# Substitutions in a minibinder against an Entamoeba Myb-like domain-containing protein

The target was a Myb-like domain-containing protein from Entamoeba.

Target sequence: MSAFTKWTTSELLVLFEAIQYCQRTNQDDWEYVSDLVKRTMSETGMTMNEKYNKYGCASQYNEFEIQYRELATDKSIVDFAVNFLREKRVAELEKEIREREAHINELKSHLA

Starting binder, the first template: VPPSVQRTFARLAGALDRLLQALKAVKKALAESSDGRERERLLARLDRIIRAIRKTFIQLDAIMAEIERYLAQ

Predicted structure:
């Protein structure tokens, strides 16, 4: 069920950046959004997935809008999403780095 | 644990620390930036740092698993 496959923060960021680009170029077709998402995933070496079709893109947009509509009160949901997801992606990476730093220090103590 | 494995581990640990400092620096610069060309450059730099971090994770996780195998003997 591609419409229910969970998208990572990175995948959502690609989606909302694609939507933002399409809005700025007056392209309001989910097919255009899907094509841009697929091209970006291909260019960055990510595995192609059926969830990136136009229905998966639209489903993820709708899910995000429903969840965050009230938080994005005075801004477009798309501009809000791009900034929000970028910050979330960085925070996730910082947490993942801290976890590995703890593991590194543990192993260093065993090698001493 | 072989000296070559320990050297690789040390190198990757140092690389991760430098990437964390670079990530923090770009994050701060983005918070202080105005819209425009400067911000676009910072976002591109952020993307390169993120990709380097993920590559380093793969290599680091592999070397740490190798060390753990030696320590379990």
């Amino acid at each position: 069920m591609s419409a229910f496959t969970k998208w990572t923060t990175s995948e959502l960021l690609v989606l909302f950046e694609a939507i933002q680009y399409c809005q700025r170029t007056n392209q309001d077709d989910w097919e255009y959004v899907s094509d841009l998402v697929k091209r970006t995933m291909s260019e960055t070496g990510m595995t192609m997935n059926e969830k990136y079709n136009k229905y998966g893109c639209a489903s993820q947009y709708n899910e995000f809008e429903i969840q965050y509509r009230e938080l994005a009160t005075d801004k477009s949901i798309v501009d809000f999403a791009v900034n929000f997801l970028r910050e979330k992606r960085v925070a996730e990476l910082e947490k993942e780095i801290r976890e590995r730093e703890a593991h590194i220090n543990e192993l260093k103590s065993h090698l001493a | 644990v072989p000296p070559s494995v320990q050297r690789t581990f040390a190198r990757l640990a140092g690389a991760l620390d430098r990437l964390l400092q670079a990530l923090k620096a770009v994050k701060k610069a983005l918070a202080e930036s105005s819209d425009g060309r400067e911000r676009e450059r910072l976002l591109a730099r952020l993307d390169r740092i993120i990709r380097a971090i993920r590559k380093t994770f793969i290599q680091l996780d592999a070397i740490m698993a190798e060390i753990e195998r030696y320590l379990a003997q």

All structures and outcomes below were computed, and none was measured by experiment.

## Step 1: I53V/E68N

In the binder's second helix, I53 lay against target L93 and I97, and E68 hydrogen-bonded to target H103. With I53V/E68N applied, binding was predicted to persist about unchanged, and the template was kept.

The smaller V53 still reached both partners. N68 gave up the hydrogen bond and only grazed target L107, while binder L71 left target H110. Neither lost contact appeared essential.

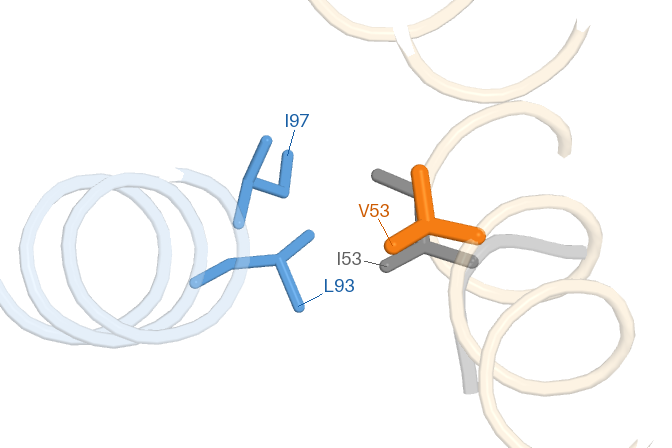
I53V beside target L93 and I97, with the old side chain in gray, the new one in orange and target residues in blue. In every panel, a dashed line is a polar contact in that particular model; only those that persist from model to model count as bonds in the text.

## Step 2: L23R/L60Y

Binder L23, in the first helix, touched target V90, while L60, in the second, rested on target R100 and I104. L23R/L60Y was entered as a large predicted regression from the template and was dropped.

The variant could not be placed reliably on the target. A charge at 23 or a bulky ring at 60 may have disrupted nonpolar packing, but their effects were not separated.

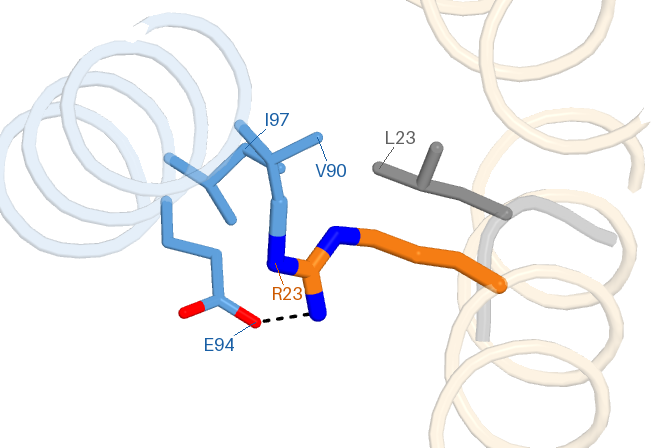
L23R with target V90, E94 and I97.

## Step 3: F9L/F57L

Binder F9 contacted target I104, L107, K108 and L111, and binder F57 covered target L93, E96, I97 and R100. F9L/F57L gave a binder likely on par with the template, which stayed.

L9 retained only target I104, and L57 only R100. New contacts, from binder Q6 to target L111 and binder L23 to target E94, may have compensated. Neither aromatic ring seemed indispensable.

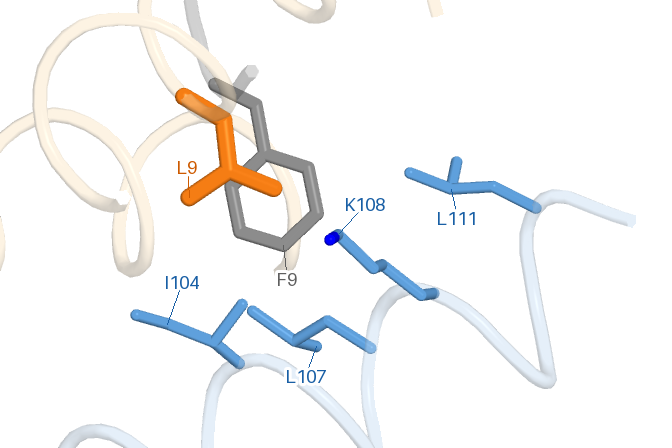
F9L with target I104, L107, K108 and L111.

## Step 4: K27V/M64L

Binder K27 touched target V90 and formed a salt bridge with E94, while binder M64 sat against target H103, I104 and L107. Once K27V/M64L was introduced, the binder was predicted to bind more loosely, and the pair was set aside.

The binder shifted on the target. V27 met target R86, L64 met target R100, H103 and I104, and binder F9 lost target L107, K108 and L111. Binder K24 took over the bridge to E94, so the cost may have come from the displaced packing more than from the missing charge.

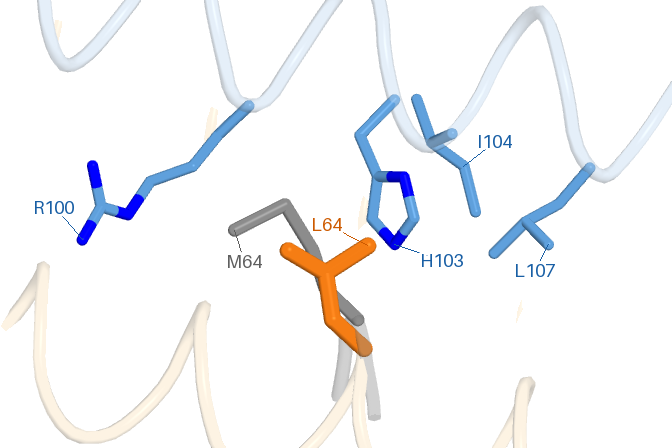
M64L with target R100, H103, I104 and L107, the old binder superimposed on the new pose.

## Step 5: L20K/D47R

Binder L20 leaned on target I97, and binder D47 only brushed target R89. With L20K/D47R applied, binding was expected to strengthen, and this variant became the template.

K20 kept I97 and added packing and a salt bridge with target E101. Lysine plausibly suited this site because its carbon chain can cover a nonpolar neighbor while its tip reaches an acid. R47 bridged to target E17, though it also lay near the like charge of target R86. Either new bridge could have supplied the gain.

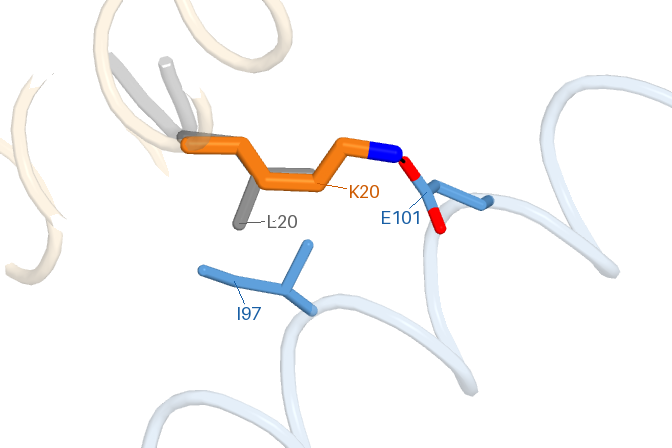
L20K with target I97 and E101.

## Step 6: A13I/K27H

In the binder's first helix, A13 touched target I104, and K27 lay along target V90 and E94, bridging to the latter. The entry for A13I/K27H was no appreciable predicted change, so the template stood.

I13 found no partner beyond I104. H27 kept V90 and hydrogen-bonded to target E87, which may have offset the lost salt bridge.

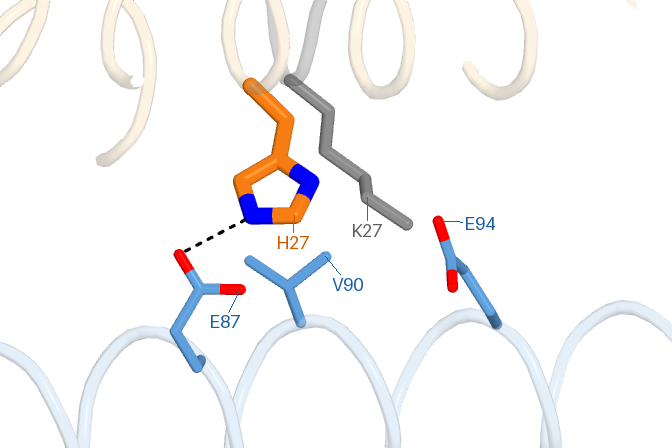
K27H with target E87, V90 and E94.

## Step 7: F9K/F57Y

Binder F9 still nestled among target I104, L107, K108 and L111, and binder F57 lay on target E96, I97 and R100. F9K/F57Y made what was likely a far poorer binder than the template, and it was discarded.

No dependable bound arrangement emerged. Since leucines had been tolerated at both positions, added polarity was the likelier problem, whether from lysine's charge in a largely hydrophobic patch, tyrosine's hydroxyl, or both.

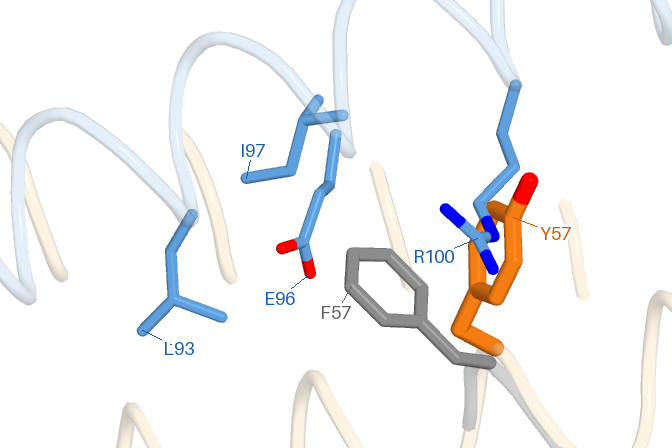
F57Y with target L93, E96, I97 and R100, the variant superimposed on the template's pose.

## Step 8: R54E/F57I

In the binder's second helix, R54 sat near the like charge of target R89, and F57 contacted target E96, I97 and R100. Once R54E/F57I was adopted, the binder was predicted to bind far more tightly. It became the template, with L20K/D47R carried along.

E54 formed a salt bridge with R89, hydrogen-bonded to target S10 and lay against target R89 and L93. I57 only skimmed the target, while binder R51 gained a bridge to target E17. Turning repulsion into attraction was the most plausible explanation, although R54E was not tested alone.

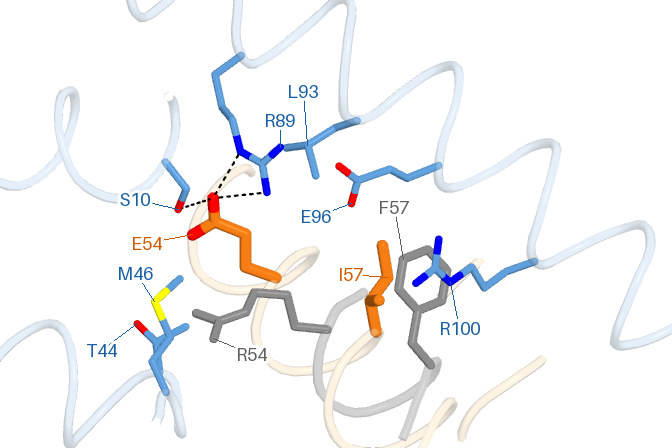
R54E/F57I with target S10, T44, M46, R89, L93, E96 and R100.

## Step 9: R51G/I58Y

Binder R51 paired with target E17, and binder I58 fitted against target T44, G45 and M46, where a helix runs into a loop. R51G/I58Y went down as a large computed regression and was not carried forward.

Neither new residue held a stable contact, and binder K55 lost T44. Glycine removed a salt bridge and may have destabilized the helix, while tyrosine may have been too large to fit beside the loop.

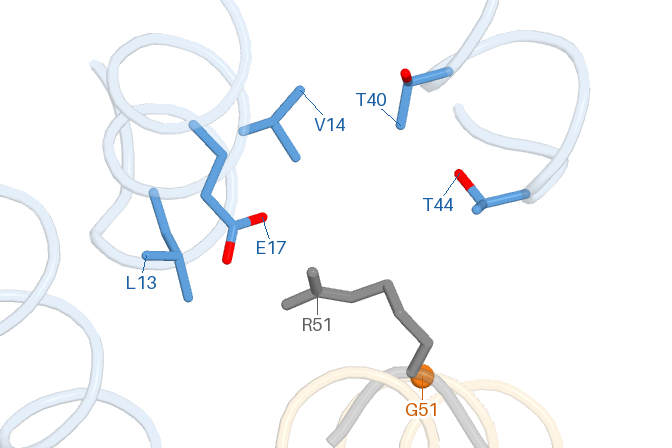
R51G with target L13, V14, E17, T40 and T44.

## Step 10: G14A/I57L

Binder G14 had no consistent target partner, and binder I57 lightly touched target L93, E96 and R100. With G14A/I57L the binder was likely level with the template, which was retained.

A14 also made no lasting contact, and L57 settled against R100. Position 57 appeared indifferent to this change in branching.

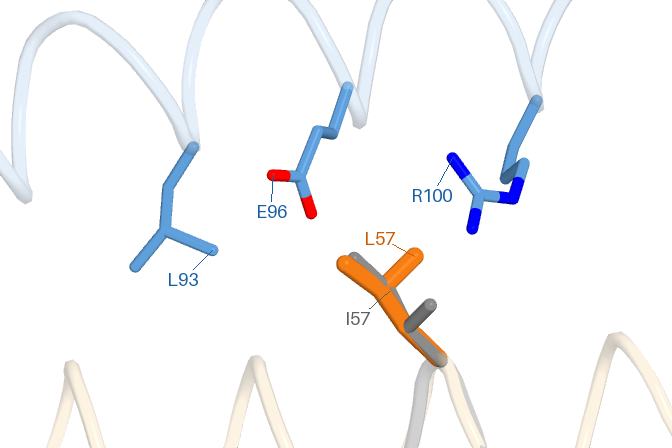
I57L with target L93, E96 and R100.

## Step 11: R47K/I57F

Binder R47 lay against target E17 and bridged to it, while binder I57 only just reached target L93, E96 and R100. When R47K/I57F was applied, modelled binding held about steady, and the template stayed.

K47 touched E17 without the bridge. F57 regained broad contact with target L93, E96, I97 and R100, but binder L16 lost I97 and binder E54 lost L93. These changes may have cancelled out. The result also suggested that removing the ring had not driven the gain in step 8.

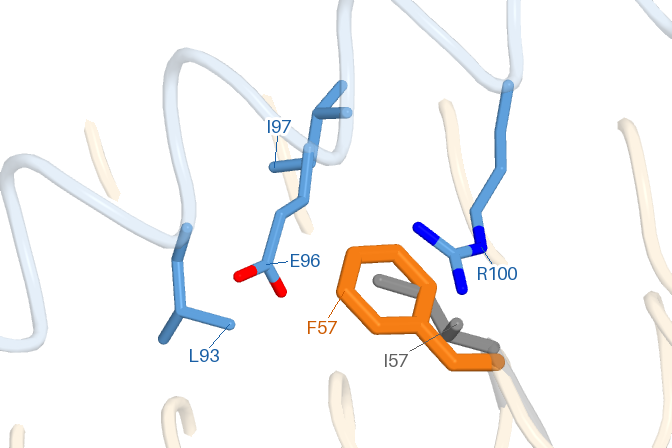
I57F with target L93, E96, I97 and R100.

## Step 12: L60M/E68L

Binder L60 rested on target R100 and I104, and binder E68 hydrogen-bonded to target H103. Once L60M/E68L was in place, the binder was expected to bind much as before, and the pair was not kept.

M60 held only I104, and L68 traded the hydrogen bond for packing against target L107. Flexible, nonpolar methionine seemed an adequate stand-in for leucine, and the H103 bond again looked dispensable.

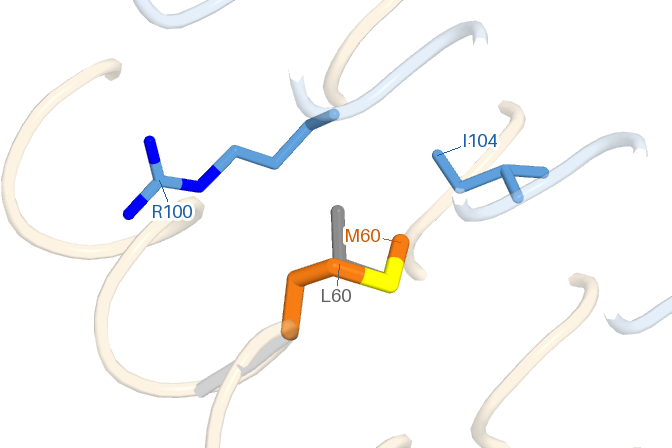
L60M with target R100 and I104.

## Step 13: K27Q/R45K

Binder K27 touched target V90 and bridged to E94, whereas binder R45 had no regular contact with the target. K27Q/R45K was logged as essentially no predicted change, leaving the template in place.

Q27 hydrogen-bonded to E94, and K45 remained unengaged. As with histidine, a polar contact from position 27 apparently sufficed without a salt bridge.

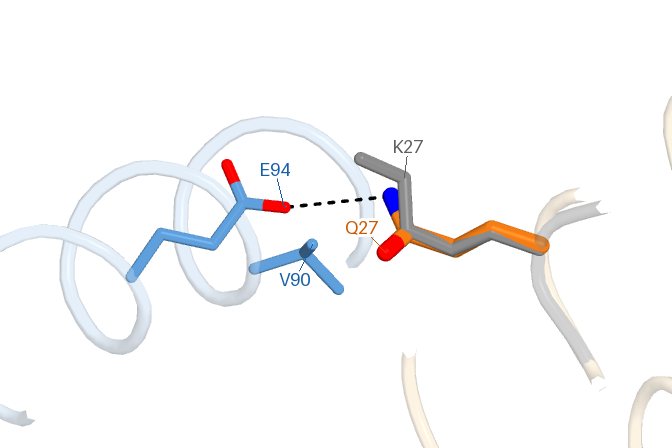
K27Q with target V90 and E94.

## Step 14: R47E/K55H

Binder R47 formed a salt bridge with target E17, and binder K55 leaned on target T44. R47E/K55H yielded a binder likely comparable to the template and was not taken up.

E47 still touched E17, now acid against acid. H55 kept T44 and added a hydrogen bond to its backbone. Either that bond balanced the repulsion or the charge at 47 mattered little.

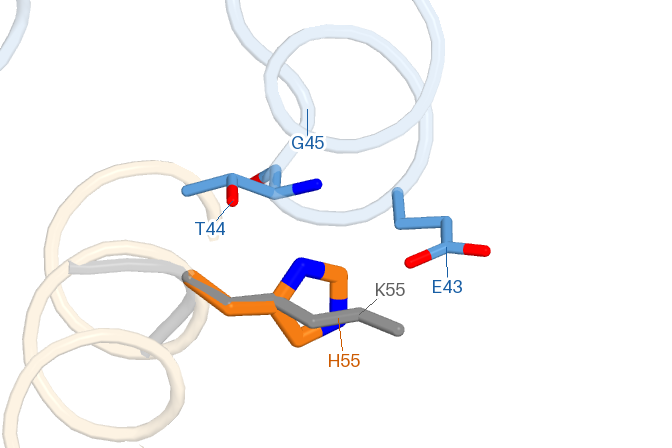
K55H with target E43, T44 and G45.

## Step 15: L46E/R47E

Binder L46 lay against target R86, and its neighbor R47 paired with target E17. Once L46E/R47E was made, the binder was predicted to hold the target about as tightly as before, and the template remained.

E46 preserved the packing and added a salt bridge to R86, while E47 again faced the like charge of E17. Compensation was possible, but so was a tolerant position 47.

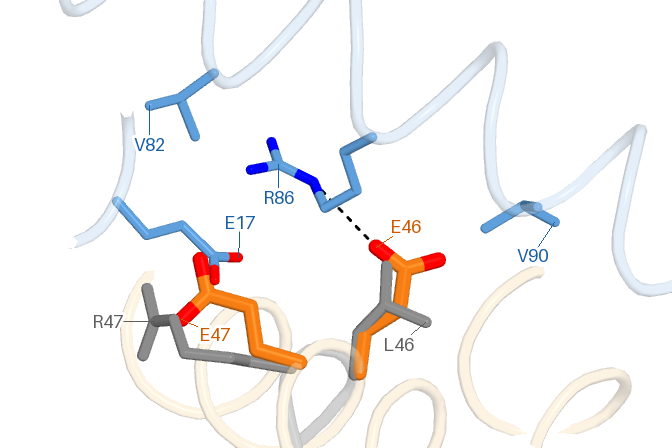
L46E/R47E with target E17, V82, R86 and V90.

## Step 16: L46A/R47E

The same binder residues were substituted, L46 on target R86 and R47 on target E17. With L46A/R47E applied, computed binding persisted roughly unchanged, and the template was kept.

A46 scarcely reached R86, E47 sat beside E17, and binder R51 lost its own bridge to E17. With no new bridge to compensate, charge pairing with E17 seemed to matter little in this template. By inference, the loss in step 9 owed more to glycine in the helix or to I58Y.

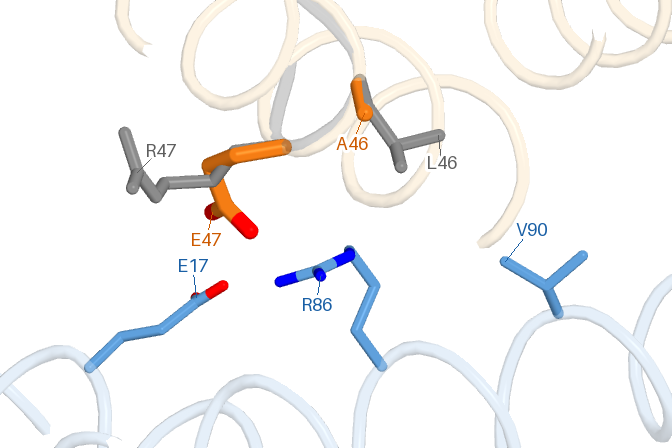
L46A/R47E with target E17, R86 and V90.

## The resulting design: L20K/D47R/R54E/F57I

The best design overall was the template from step 8. Its interface was modelled with confidence, and it was predicted to bind far better than the starting binder.

Final sequence: VPPSVQRTFARLAGALDRLKQALKAVKKALAESSDGRERERLLARLRRIIRAIEKTIIQLDAIMAEIERYLAQ

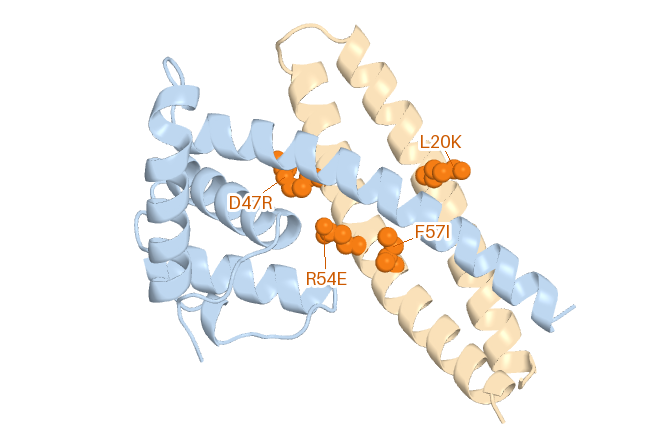
The whole final complex, with the target in pale blue, the binder in pale orange and the side chains that differ from the start as orange spheres.

## What this target wants from a binder

The predictions favored a nonpolar binder face along the target helix from V90 to L111, supplied mainly by F9, L16, L23, I50, I53, L60, M64 and I67, with binder I58 against target T44, G45 and M46. Conservative changes were tolerated: leucine at 9, valine at 53, methionine at 60, and phenylalanine, leucine or isoleucine at 57.

Around that face, they favored an acid at binder 54 opposite target R89 and a lysine at binder 20 spanning target I97 and E101, although each arrived with a second substitution. Binder 27 accepted lysine, histidine or glutamine, each reaching a target acid, while positions 47 and 68 were permissive.

The predictions disfavored L23R/L60Y and F9K/F57Y, which put charge or a polar ring into the nonpolar face, and R51G/I58Y, which combined a helix glycine with extra bulk beside the target loop. K27V/M64L, which shifted the binder, was also disfavored, though less severely. These losses all came in pairs, so both members of each are best treated with caution.